The target is a halobacterial output domain-containing protein from Halorubrum, and the sequence used here may be a single domain of it.

Target sequence: MTDDHLVSRRYDWNDVAPVVGVVEALSDADGTDPDAVPTLAETVDPEALNELCASASTRDPVTVSFAHAGYDVTVRSDGFVGVDTA

The binder is a nanobody (VHH), with starting sequence: QVQLVESGGGLVQPGGSLRLSCAASGFTFDKLWMYWVRQPPGKGLEWVSGINHDGTVRIYADSVEGRFTIIRDNDKKMVYLQMTSLKTEDTAVYYCAKGEISIKVGDLDYEGQGTQVTVSS

Predicted structure:
Amino acid sequence: MTDDHLVSRRYDWNDVAPVVGVVEALSDADGTDPDAVPTLAETVDPEALNELCASASTRDPVTVSFAHAGYDVTVRSDGFVGVDTA
Amino acid sequence: QVQLVESGGGLVQPGGSLRLSCAASGFTFDKLWMYWVRQPPGKGLEWVSGINHDGTVRIYADSVEGRFTIIRDNDKKMVYLQMTSLKTEDTAVYYCAKGEISIKVGDLDYEGQGTQVTVSS
């Protein structure tokens, strides 16, 4: 079984802000320092991402998709972050 | 003067495809999140999908992820829902909505009459 994502990470959104998880996953995919990742706020509102992940339930999970820094990013309310080349 | 006019619904067999449209007017369209919400027969509203102001962020309920695509065209003030691999449980009246970011149907603004999608063999 192969992982279809360039980078896959799993977080507990009670412990890690989703924006932090996304920046870490992008840094991993690009091989760069997190400080070198272009500002995520220009692509997706970090507060909105946090609210989506916090307000979703296990019965009604949601998936957030966006492109950033040349990558396709997938964030799931259950803790998953996936990064793929755009 | 705010209007949201849904169209494109119809009768389709399971596995089929439809593209819903929502024409918007009377508000600053390119500053709001837009949504699709549906009401299955005899049930309350169910949040389906959302898209941010410039279309760079899209959100889907897991039940439709991978099958439905939300699209916006800010020049034409249109929102679309491209539906594929339709199932009988997708049968509902589909509404276009606007608002701030939320996955709660009660937080959204509705103006249209909806468009009926019926998936039946």

The site combines a helical stretch of the target, including Ala48, Glu51, Leu52 and Ser55, with a strand running from Val62 to Phe66 and the loop residues Val44, Ala56 and Pro61. Numbering is sequential along each chain and follows no antibody scheme. All structures and binding effects described here are computed, not measured.

In the starting design, binder Arg58, Tyr60 and Asp62 make backbone hydrogen bonds to target Ser65, Thr63 and Pro61, respectively, while binder Val57, Ile59, Glu65, Ile101 and Ile103 rest against the site. Each variant is compared with its parent, the best design up to that point.

## Variant 1: I101Y

I101Y sharply decreases predicted affinity. Binder Ile101 lies against target Ala48 and Leu52, whereas the tyrosine variant cannot be placed on the target with confidence. A rigid aromatic ring may be too bulky for this patch of helix.

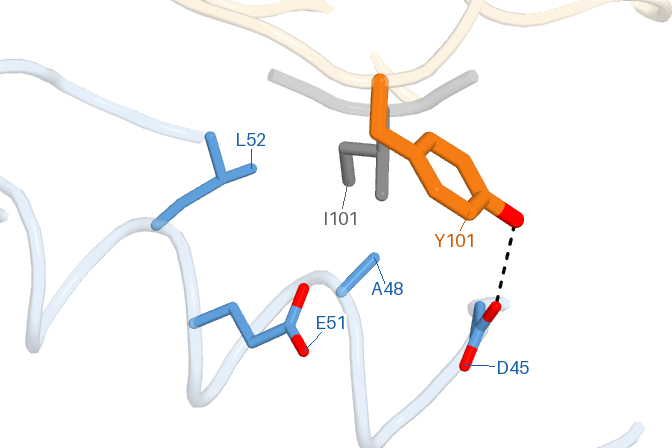
I101Y, with the old side chain in gray, the new one in orange, and target Asp45, Ala48, Glu51 and Leu52 in blue. Here and below, any dashes link polar atoms that lie close in one sampled model; only those that persist from model to model count as bonds in the text.

## Variant 2: I59V and I101M

Together, I59V and I101M increase predicted affinity. The smaller binder Val59 keeps target Val62 and Val64 but gives up Leu52. Binder Met101 retains target Ala48 and Leu52 and also reaches Glu51. Its longer, flexible chain may follow the helix better, though neither mutation can be credited separately. This variant becomes the parent.

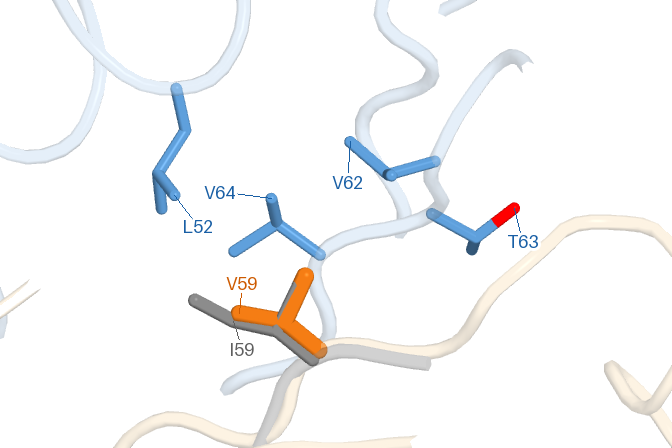
I59V beside target Leu52, Val62, Thr63 and Val64.

## Variant 3: R58I and I103Y

With R58I and I103Y, predicted affinity decreases greatly. In the parent, binder Arg58 bonds through its backbone to target Ser65, and binder Ile103 fits against target Ser55, Ala56 and Val62. The variant gives no reliable bound structure, so contacts cannot apportion the loss.

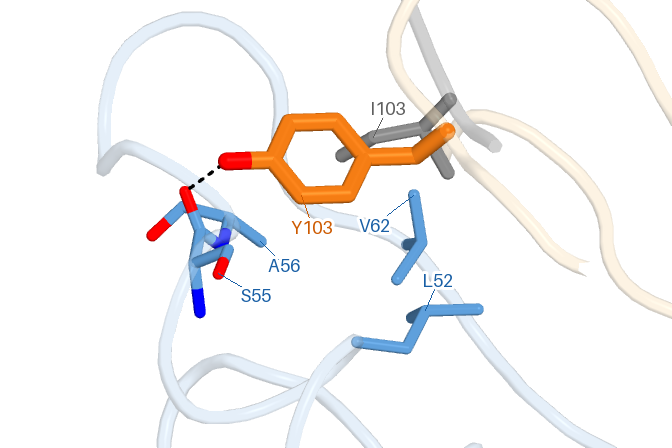
I103Y with target Leu52, Ser55, Ala56 and Val62.

## Variant 4: K104H

K104H leaves predicted affinity essentially unchanged. Binder Lys104 has no persistent contact with the target, and histidine only grazes target Ser55. The position appears peripheral, and the parent keeps its lysine.

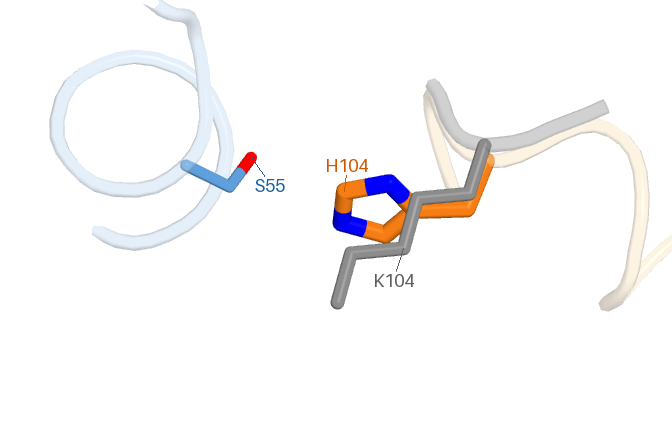
K104H near target Ser55.

## Variant 5: R58D

Predicted affinity decreases with R58D. The backbone hydrogen bond to target Ser65 survives, and binder Thr56 even gains one to the backbone of target Thr43, so the contacts do not explain the result. Charge might: the target is rich in acidic residues, and this mutation turns a positive side chain negative.

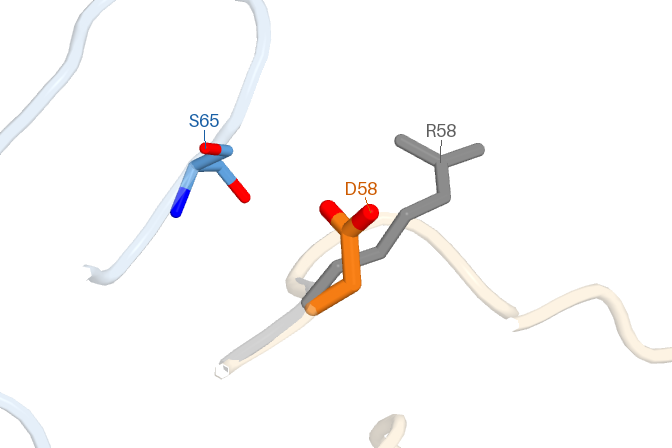
R58D next to target Ser65.

## Variant 6: I103Y

On its own, I103Y causes a large decrease in predicted affinity. The fit of binder Ile103 against target Ser55, Ala56 and Val62 gives way to an uncertain binding arrangement, perhaps because the ring is too large for the space between helix and strand. This mutation could account for the loss in variant 3, leaving the effect of R58I unknown.

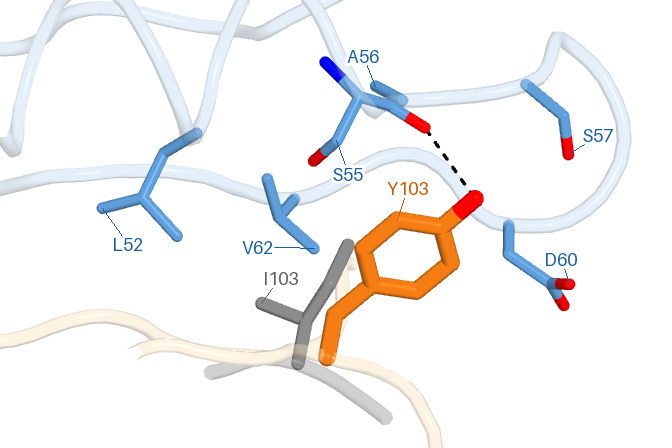
I103Y among target Leu52, Ser55, Ala56, Ser57, Asp60 and Val62.

## Variant 7: T56Y

T56Y makes little difference to predicted affinity. Binder Thr56 only brushes target Thr43, Ser65, Phe66 and Ala67, and tyrosine is similarly tenuous against Ser65 and Phe66. This edge of the interface seems to tolerate a ring without benefiting from it, and the mutation is not kept.

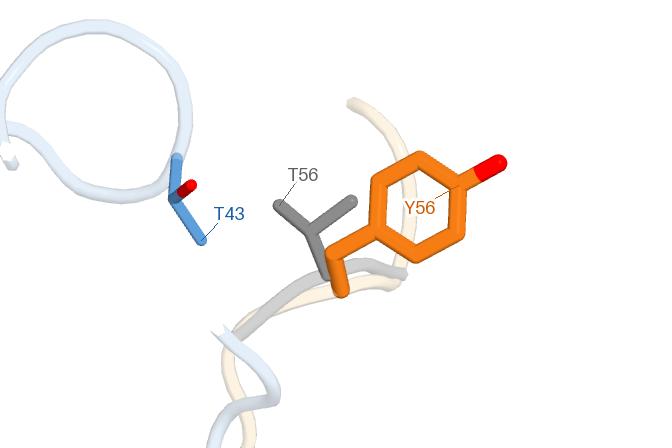
T56Y near target Thr43.

## Variant 8: V57I, V59M and I103L

Combining V57I, V59M and I103L decreases predicted affinity. Binder Ile57 touches target Val44 just as valine does, while binder Met59 trades target Val62 for Leu52. Binder Leu103 keeps target Val62 but leaves Ser55 and Ala56 for Leu52, and binder Met101 loses target Glu51. All three replacements are hydrophobic, which suggests that shape matters too, although their individual effects are unresolved.

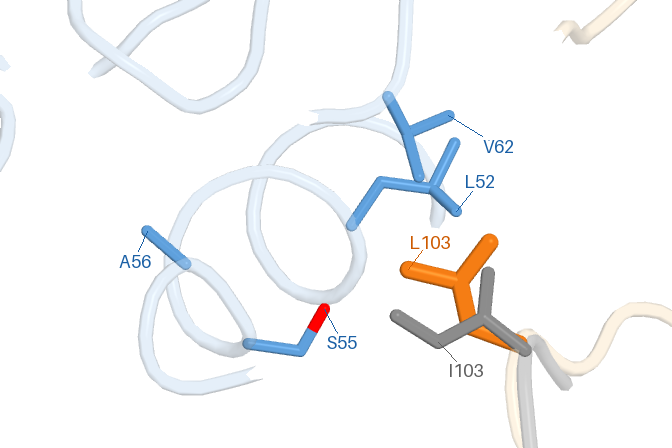
I103L with target Leu52, Ser55, Ala56 and Val62.

## Variant 9: M101G

M101G decreases predicted affinity steeply. Glycine removes the side chain that covers target Ala48, Glu51 and Leu52, and no dependable model of the complex emerges. Lost hydrophobic packing is a likely cause, possibly compounded by a more flexible binder loop.

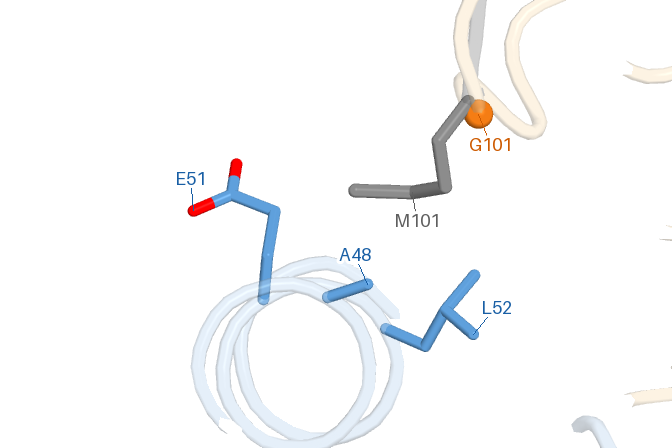
M101G opposite target Ala48, Glu51 and Leu52.

## Variant 10: W33L and R58H

A large decrease in predicted affinity follows W33L and R58H. In the parent, binder Trp33 makes no consistent target contact, and binder Arg58 pairs with the backbone of target Ser65. The variant's placement is too uncertain to interpret. Tryptophan may support the binder's own loops, or arginine's charge may be missed, but the pair cannot separate these possibilities.

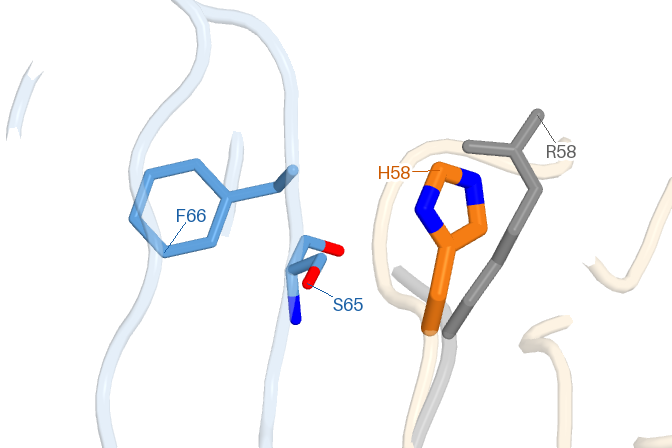
R58H beside target Ser65 and Phe66.

## Variant 11: V59Y

For V59Y, predicted affinity decreases sharply. Binder Val59 sits against target Val62 and Val64, and with tyrosine there is no trustworthy bound arrangement. Both neighboring binder residues hydrogen-bond to the target strand, so a large ring here probably has little room to move aside.

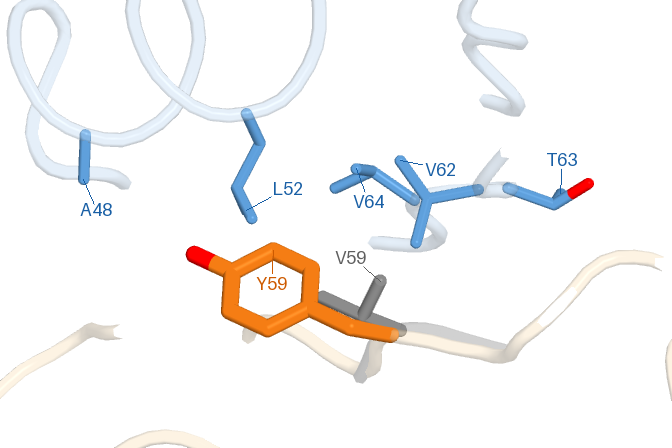
V59Y among target Ala48, Leu52, Val62, Thr63 and Val64.

## Variant 12: V57L

V57L greatly increases predicted affinity. Binder Leu57 keeps the contact with target Val44 and adds Phe66, while binder Val59 now reaches target Leu52. Leucine extends one carbon farther than valine, and probably fills hydrophobic space that the shorter side chain leaves open. This variant is the new parent.

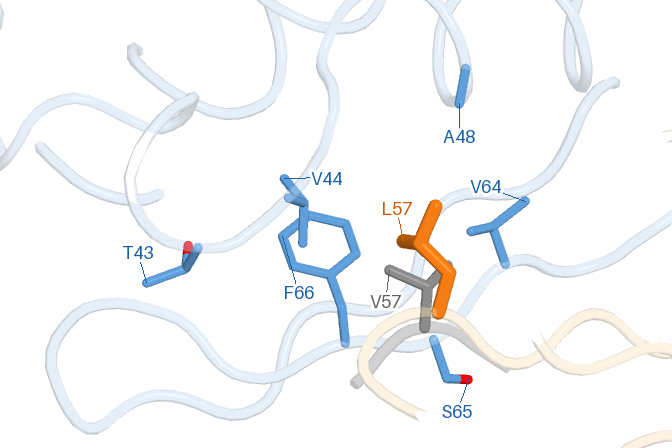
V57L with target Thr43, Val44, Ala48, Val64, Ser65 and Phe66.

## Variant 13: R58S

R58S brings a decrease in predicted affinity. The backbone bond to target Ser65 again persists, while binder Leu57 shifts from target Phe66 to Val64. That shift may contribute, but serine and aspartate both remove a positive charge, which offers a plausible common explanation for their results.

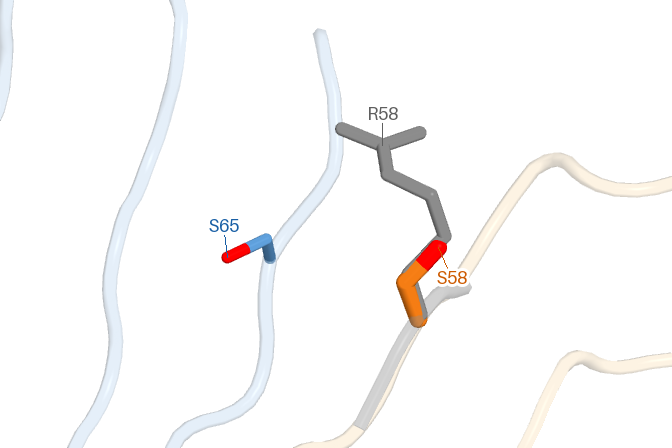
R58S next to target Ser65.

## Variant 14: L57V, V59I and I103T

Predicted affinity decreases greatly with L57V, V59I and I103T. Binder Val57 no longer sits firmly against target Val44 and Phe66. Binder Thr103 gives up target Ser55, Ala56 and Val62 for a glancing contact with Leu52, and binder Met101 loses target Glu51. Binder Ile59 keeps the same partners as valine, so the contacts point toward positions 57 and 103 without isolating either.

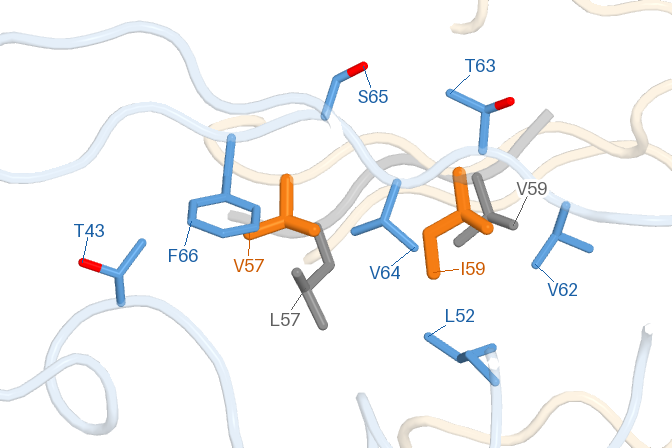
V59I and L57V with target Thr43, Leu52 and the strand from Val62 to Phe66.

## Variant 15: V59S

V59S produces a large decrease in predicted affinity. Of valine's three target partners, Leu52, Val62 and Val64, serine retains only Val64. Binder Trp33 picks up target Ala48 and Leu52, and binder Trp47 meets target Val62, but these additions do not compensate. A small polar side chain seems poorly suited to the hydrophobic center of the site.

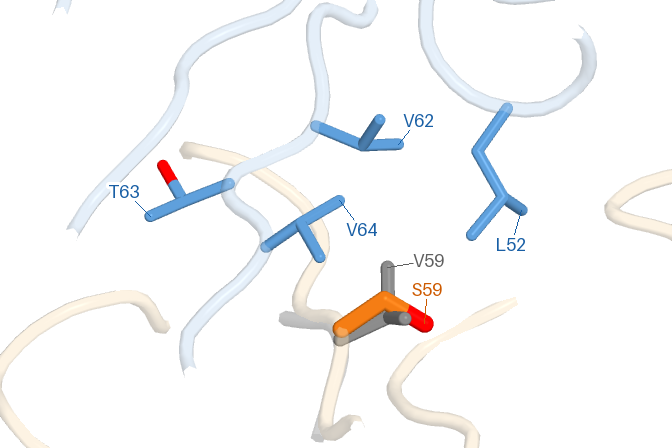
V59S beside target Leu52, Val62, Thr63 and Val64.

## Variant 16: T56I, L57M and M101L

The combination of T56I, L57M and M101L increases predicted affinity. Binder Met57 keeps target Val44 and exchanges Phe66 for Ala48 and Leu49 on the helix. Binder Leu101 has the same partners as methionine, and binder Ile56 stays as marginal as threonine. The reach of Met57 is a plausible source of the gain, but it is not tested alone. All three mutations pass into the parent.

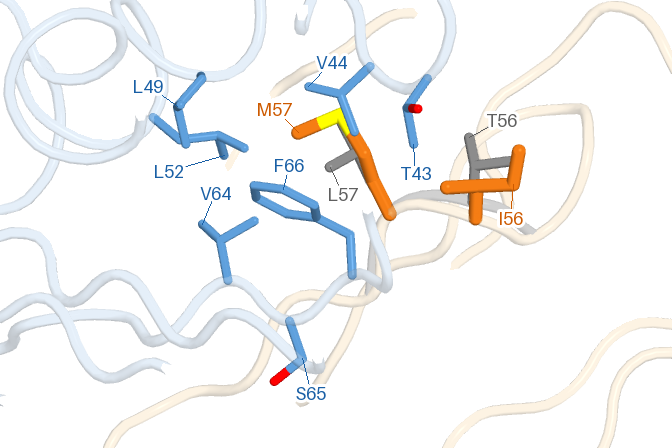
L57M and T56I with target Thr43, Val44, Leu49, Leu52, Val64, Ser65 and Phe66.

## Variant 17: R58V and V59T

Pairing R58V with V59T decreases predicted affinity steeply. Binder Val58 keeps the backbone bond to target Ser65 and also rests against that residue, while binder Thr59 holds target Leu52 and Val64 but loses Val62. Threonine resembles valine in shape, yet puts a hydroxyl in hydrophobic surroundings. That polarity, the lost charge at position 58, or both may be responsible.

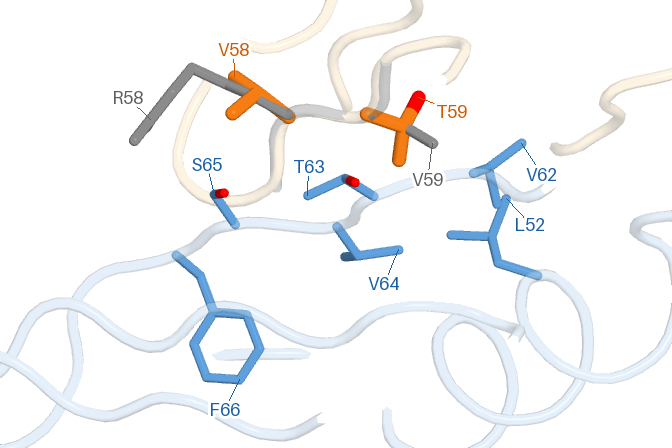
V59T and R58V with target Leu52 and the strand from Val62 to Phe66.

## Variant 18: I103E

With I103E, predicted affinity decreases. Glutamate contacts target Leu52 in place of isoleucine's Ser55, Ala56 and Val62. A carboxylate is costly to bury and probably replaces that compact packing poorly, especially on an acidic target.

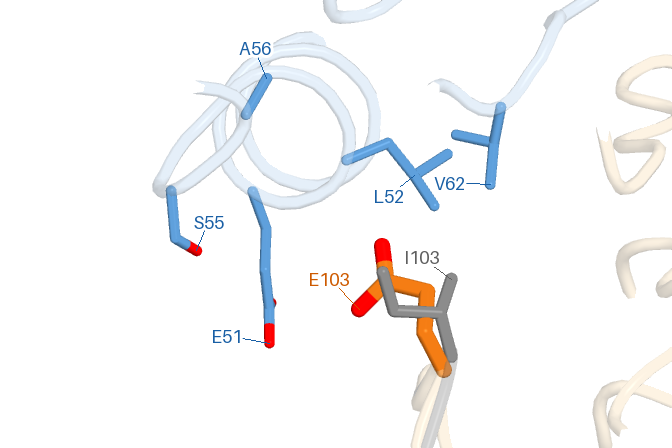
I103E among target Glu51, Leu52, Ser55, Ala56 and Val62.

## Variant 19: M57V, V59I and D107L

M57V, V59I and D107L together cause a large decrease in predicted affinity. Binder Val57 retains target Val44 but loses Ala48 and Leu49, and binder Leu101 loses target Glu51. Binder Ile59 keeps valine's partners, while position 107 has no stable target contact before or after. Shortening residue 57 is the likeliest cause, although the other mutations may contribute.

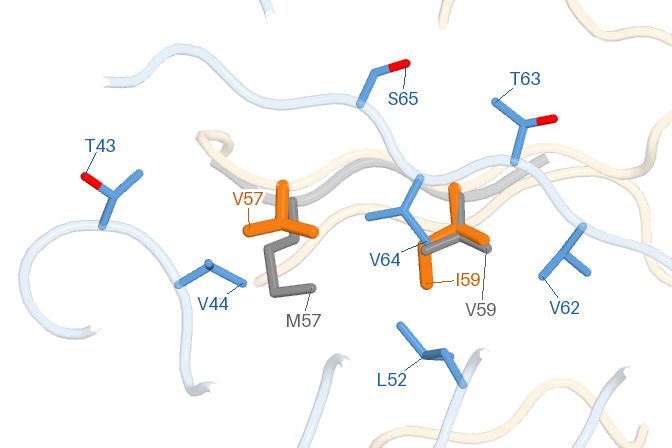
M57V and V59I with target Thr43, Val44, Leu52 and the strand from Val62 to Ser65.

## The best design and what the target favors

Variant 16 is the best design overall. It differs from the start by T56I, V57M, I59V and I101L, with a large increase in predicted affinity and a confidently modelled interface.

Final sequence: QVQLVESGGGLVQPGGSLRLSCAASGFTFDKLWMYWVRQPPGKGLEWVSGINHDGIMRVYADSVEGRFTIIRDNDKKMVYLQMTSLKTEDTAVYYCAKGELSIKVGDLDYEGQGTQVTVSS

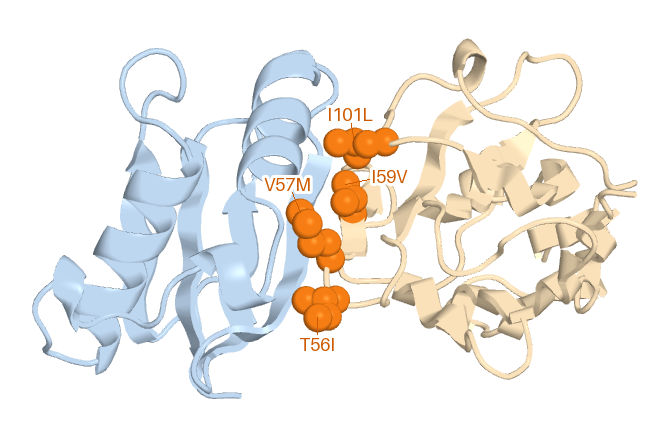
The final complex, with the target in pale blue, the binder in pale orange and the side chains that differ from the start as orange spheres.

The predictions favor a binder that pairs its backbone with the target strand and covers the adjacent surface with aliphatic side chains. Binder Arg58, Tyr60 and Asp62 supply the backbone bonds, Asp62 also forms a salt bridge with target Arg76, and binder Glu65 rests on target Thr63. Arginine is preferred over aspartate or serine at position 58, possibly for its charge.

Four binder positions carry the hydrophobic packing. Position 57 favors the reach of leucine or methionine, extending beyond target Val44 to Phe66 or to Ala48 and Leu49. Position 59 suits a compact, nonpolar valine against target Leu52, Val62 and Val64. Position 101 accepts leucine or methionine across target Ala48, Glu51 and Leu52, and position 103 does best with isoleucine against target Ser55, Ala56 and Val62. Single changes at the peripheral positions 56 and 104 have little effect. The predictions argue against tyrosine at 59, 101 or 103, polar or charged side chains at 59 or 103, glycine at 101, and shortening residue 57 to valine.